# Reading a minibinder's interface with YncG

The target is YncG, an uncharacterized GST-like protein from Escherichia coli. Its binding site spans loops and helices, mixing aromatic side chains with many acidic ones.

Target sequence: MIKVYGVPGWGSTISELMLTLADIPYQFVDVSGFDHEGASRELLKTLNPLCQVPTLALENDEIMTETAAIALMVLDRRPDLAPPVGRAERQLFQRLLVWLVANVYPTFTFADYPERWAPDAPEQLKKNVIEYRKSLYIWLNSQLTAEPYAFGEQLTLVDCYLCTMRTWGPGHEWFQDNATNISAIADAVCQLPKLQEVLKRNEII

The starting 80-residue minibinder: SAEADRALRELIEKTEKYIEETGDEEKRRMLSEAVAELRYYLEHGEGVLSKILSAIFKAGGENETLMEYAKKAKRKAFRR

All structures and binding changes described here are a computer's predictions, not experimental observations. Each design makes one edit to the reference, meaning the best design so far.

## The binder's tail and the end of helix 4

Q: Binder R80 lies against target F108 and Y113 and hydrogen-bonds to T109 and, backbone to backbone, G11. What does R80H do?

A: It ranks about the same, so the reference stands. Histidine keeps the aromatic neighbours and the G11 bond, and adds contacts with target W10, Y105 and D112. A polar ring seems an adequate substitute.

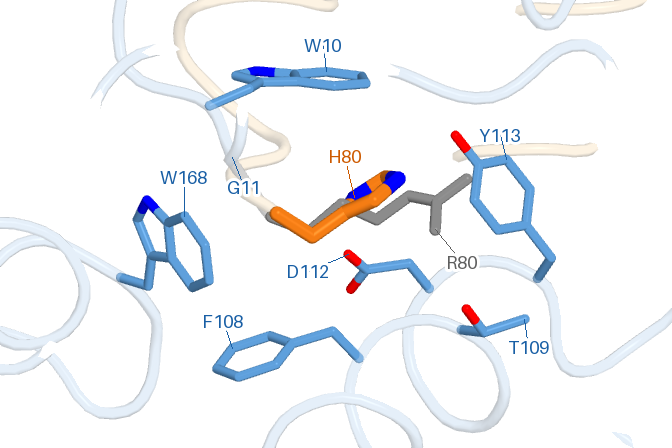
R80H, with the old side chain gray, the new one orange, and target residues including W10, F108 and Y113 blue. In every panel, a dashed line is a polar contact in that particular model; the text counts only contacts that most of the models share.

Q: Binder F78 rests against target W10, D112 and Y113, with a backbone hydrogen bond to W10. How does F78M fare?

A: It comes out behind in the prediction. The model cannot place this binder reliably, so a need for the ring in this setting is only a guess.

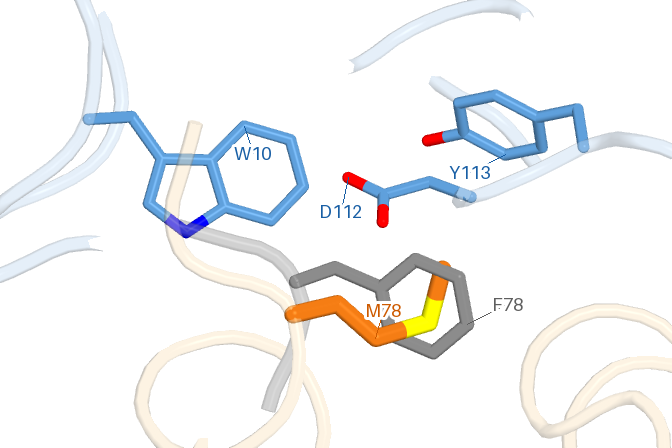
F78M beside target W10, D112 and Y113.

Q: Binder R75 touches target V7 and P8, forms a salt bridge with E203 and bonds through its backbone to W10. What about R75W?

A: The design ranks far worse, and no dependable bound arrangement emerges. The rigid indole may be too bulky here.

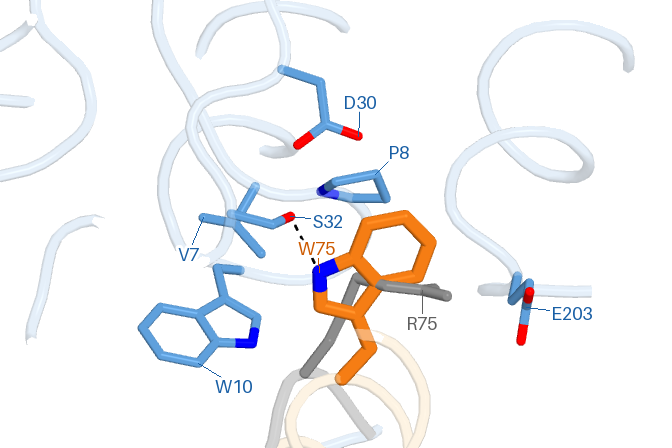
R75W near target V7, P8, W10 and E203.

Q: Binder R79 lies against target W10 and W168 and holds E203 by a salt bridge and a hydrogen bond. What follows from R79L?

A: Binding is less likely, by the model, and the geometry is uncertain. Leucine cannot make either polar link, which may explain the loss.

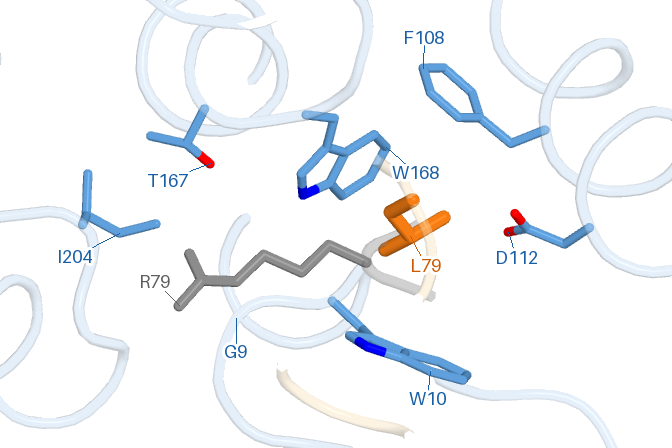
R79L among target G9, W10 and W168.

## Along helix 3

Q: Binder F57 leans on target H36. Does F57R change anything?

A: The ranking hardly moves, and the edit is dropped. Arginine also lies against H36, suggesting that this contact needs no aromatic ring.

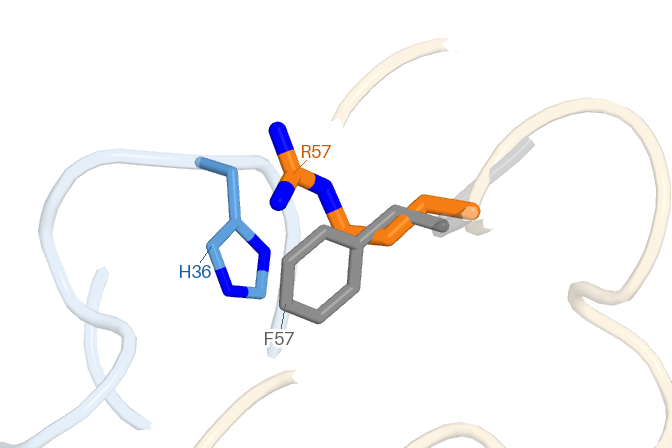
F57R beside target H36.

Q: Binder L53 has no lasting contact with the target. What happens with L53F?

A: It comes out slightly ahead in the prediction and becomes the reference. Phenylalanine finds no steady partner either, so the contacts leave this small gain unexplained.

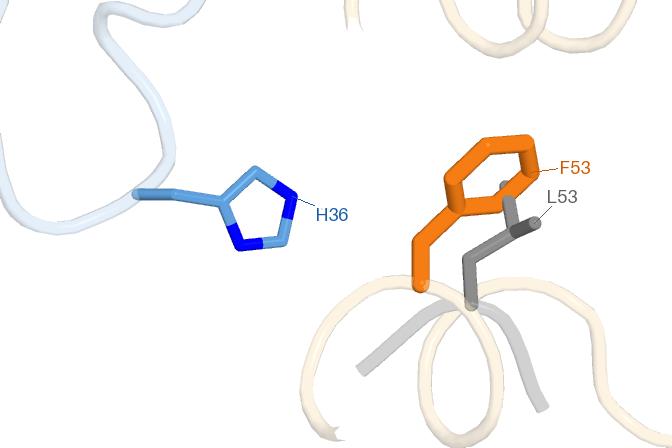
L53F with target H36.

Q: Binder S50 sits against target Y113 and hydrogen-bonds to E115 and the backbone of D112. Where does S50V land?

A: Far behind in the prediction, with no trustworthy placement on the target. Valine replaces a hydrogen-bonding hydroxyl with branched, nonpolar bulk, probably a poor match for this polar spot.

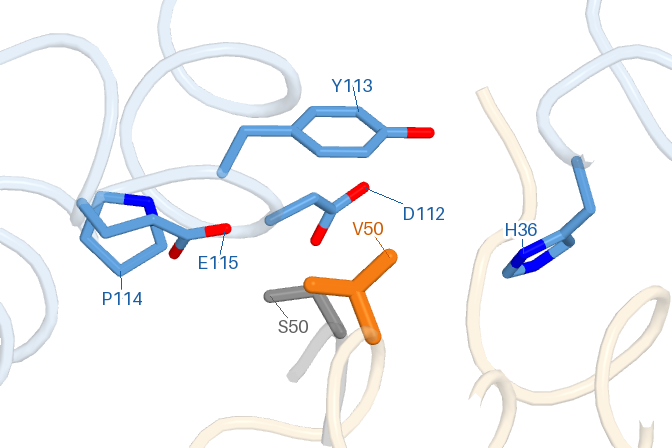
S50V near target D112, Y113 and E115.

## Along helix 4

Q: Binder K71 touches target G33. What does K71S bring?

A: It comes out level and is not kept. Serine hydrogen-bonds to target H36 instead, perhaps an even trade.

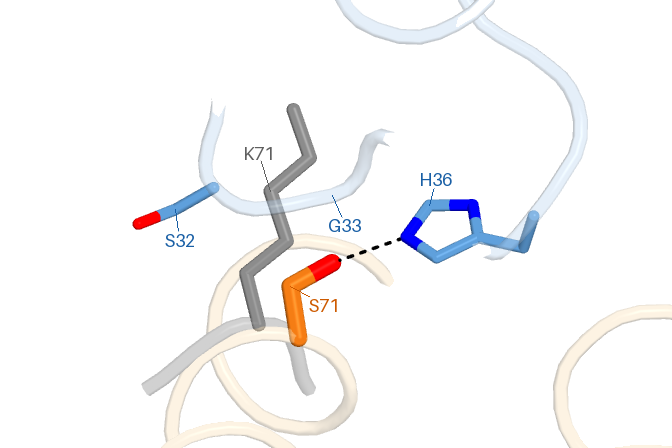
K71S beside target S32, G33 and H36.

Q: Binder R75 still contacts target V7, P8, W10 and E203. How does R75S compare?

A: It is about as likely to bind, by the model, and arginine stays. Serine retains only the backbone bond to W10, while binder R79 and R80 gain packing. The arginine side chain appears dispensable here, so tryptophan's problem is probably what it adds.

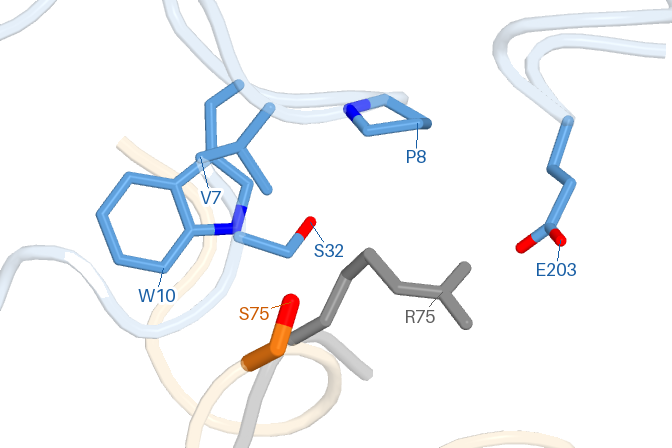
R75S near target V7, P8, W10 and E203.

Q: Binder K74 lies against target D35, forms a salt bridge with it and hydrogen-bonds to Y113. What should we expect of K74E?

A: The design ranks better and becomes the reference. Glutamate hydrogen-bonds to target H36, although it sits near the like charge of D35, and binder R80 now pairs with D35. Rearrangement of the positively charged tail may outweigh the local repulsion.

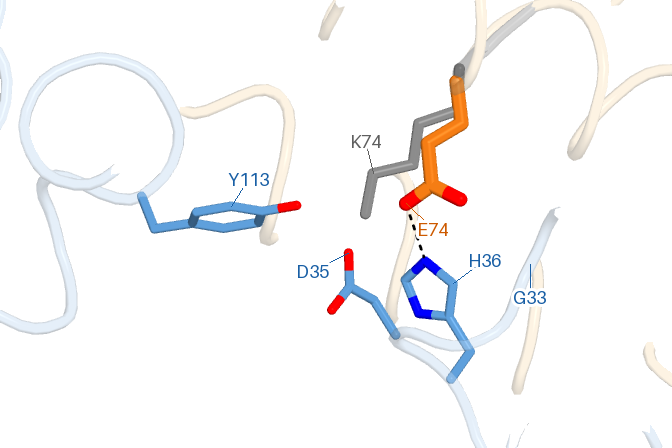
K74E among target D35, H36 and Y113.

Q: In this reference, binder K71 rests on target S32. What does K71R do?

A: It is less likely to bind, by the model. Arginine reaches both S32 and G33, but binder R80 loses a salt bridge to target D112. The cost may therefore arise away from the edit.

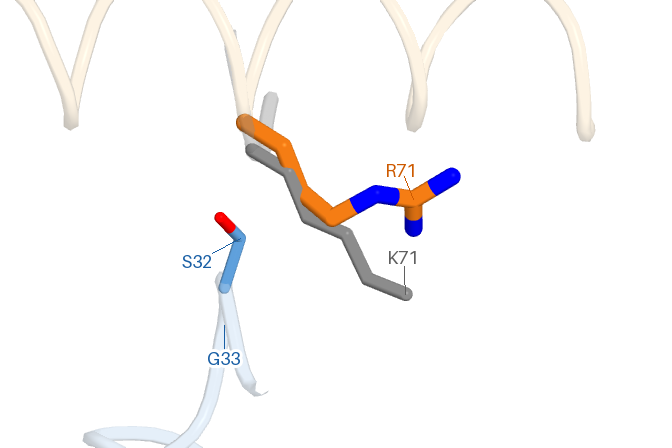
K71R beside target S32 and G33.

Q: Binder E74 hydrogen-bonds to target H36, close to D35. What comes of E74D, which is one carbon shorter?

A: It comes out ahead in the prediction and is carried forward. Aspartate keeps the same neighbours, while binder F53 now packs against H36 and binder S54 hydrogen-bonds to it. Binder R80 loses its bridge to D35, so that pairing seems unnecessary. The shorter acid may let helix 3 settle around H36.

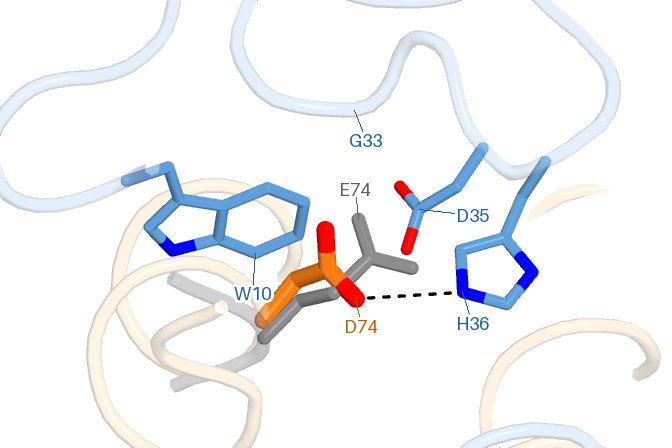
E74D near target G33, D35 and H36.

## The tail beside target W10

Q: Binder R80 now touches target W10, F108 and Y113, bonds to G11 and T109, and forms a salt bridge with D112. How does R80F fare?

A: It ranks worse. Phenylalanine keeps the aromatic contacts and adds target W168, but gives up T109 and D112. Since histidine is tolerated in an earlier setting, side-chain hydrogen bonding may be what matters.

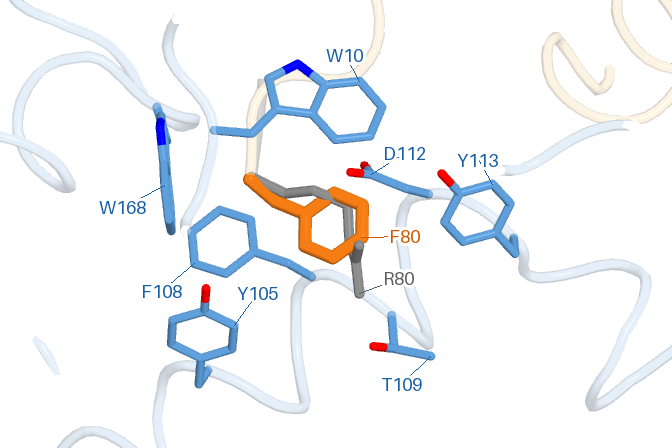
R80F among target W10, F108, D112, Y113 and W168.

Q: Binder F78 now rests on target W10 and D112. With F53 and D74 in the binder, what does F78M do?

A: This time binding is more likely, by the model, and the design becomes the reference. Methionine keeps both contacts and reaches target Y113, which phenylalanine stops touching after K74E. A flexible chain may suit the adjusted interface: the same edit can have opposite effects in different backgrounds.

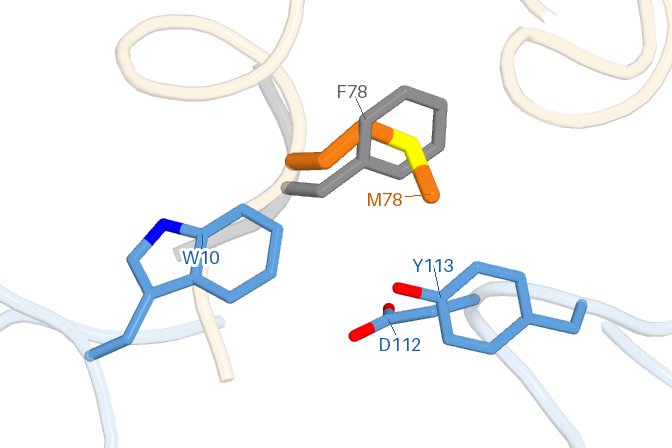
F78M with target W10, D112 and Y113.

## Helical contacts with target E115 and E203

Q: Binder K51 lies against target E115. What about K51H?

A: The prediction is essentially unchanged, and lysine stays. Histidine makes the same contact, so a full positive charge seems unnecessary.

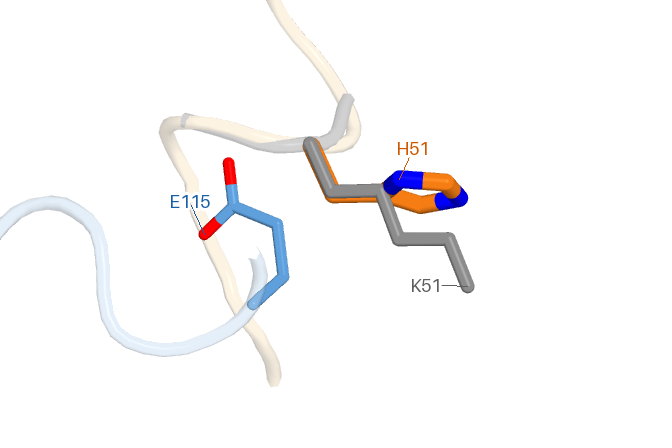
K51H beside target E115.

Q: Binder R75 touches target V7 and P8, with its backbone bond to W10 and salt bridge to E203. Where does R75I rank?

A: It ranks worse. Isoleucine keeps V7 and the W10 bond and adds target S32, but loses P8 and E203. Serine loses those too without penalty, so nonpolar bulk is the likelier cause, though the backgrounds differ.

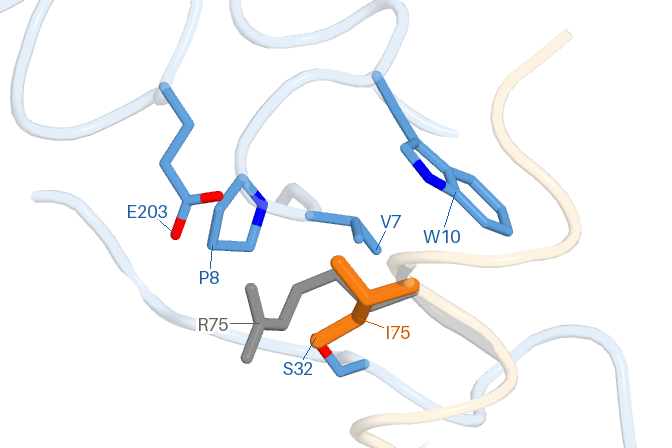
R75I near target V7, P8, S32 and E203.

Q: Binder S50 touches target Y113 and hydrogen-bonds to E115. What follows from S50H?

A: The design comes out behind in the prediction. Histidine contacts target H36, Y113 and the backbone of D35, but the E115 bond disappears, and binder V48 loses its packing against target E115 and P122. As with valine, a side chain larger than serine seems to fit poorly.

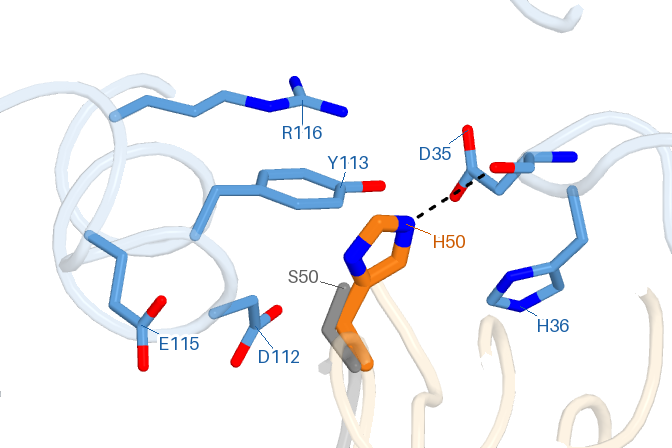
S50H among target D35, H36, Y113 and E115.

## The whole interface

The best design carries L53F, K74D (by way of K74E) and F78M. It ranks far better than the start, and the model is confident about its interface.

Final sequence: SAEADRALRELIEKTEKYIEETGDEEKRRMLSEAVAELRYYLEHGEGVLSKIFSAIFKAGGENETLMEYAKKADRKAMRR

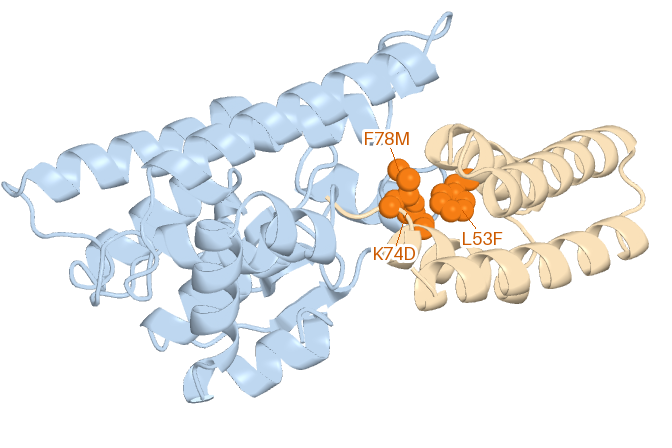
The final complex, with the target pale blue, the binder pale orange and the side chains changed from the start as orange spheres.

What does YncG want from a binder? The predictions favor surrounding target H36 with packing from binder F53 and F57 and hydrogen bonds from binder S54 and D74. At position 74 they prefer a short acid, despite nearby target D35. Once F53 and D74 are present, they favor methionine at 78 against target W10, D112 and Y113.

They also favor a small hydroxyl at binder position 50, facing target E115, and arginine over leucine at 79, beside target W168. A polar side chain appears preferable at 80, although it is not among the final model's steady contacts. Binder positions 51 and 57 tolerate the alternatives tried, and 71 and 75 tolerate serine. The predictions argue against valine or histidine at 50, arginine at 71, bulky nonpolar residues at 75 and phenylalanine at 80.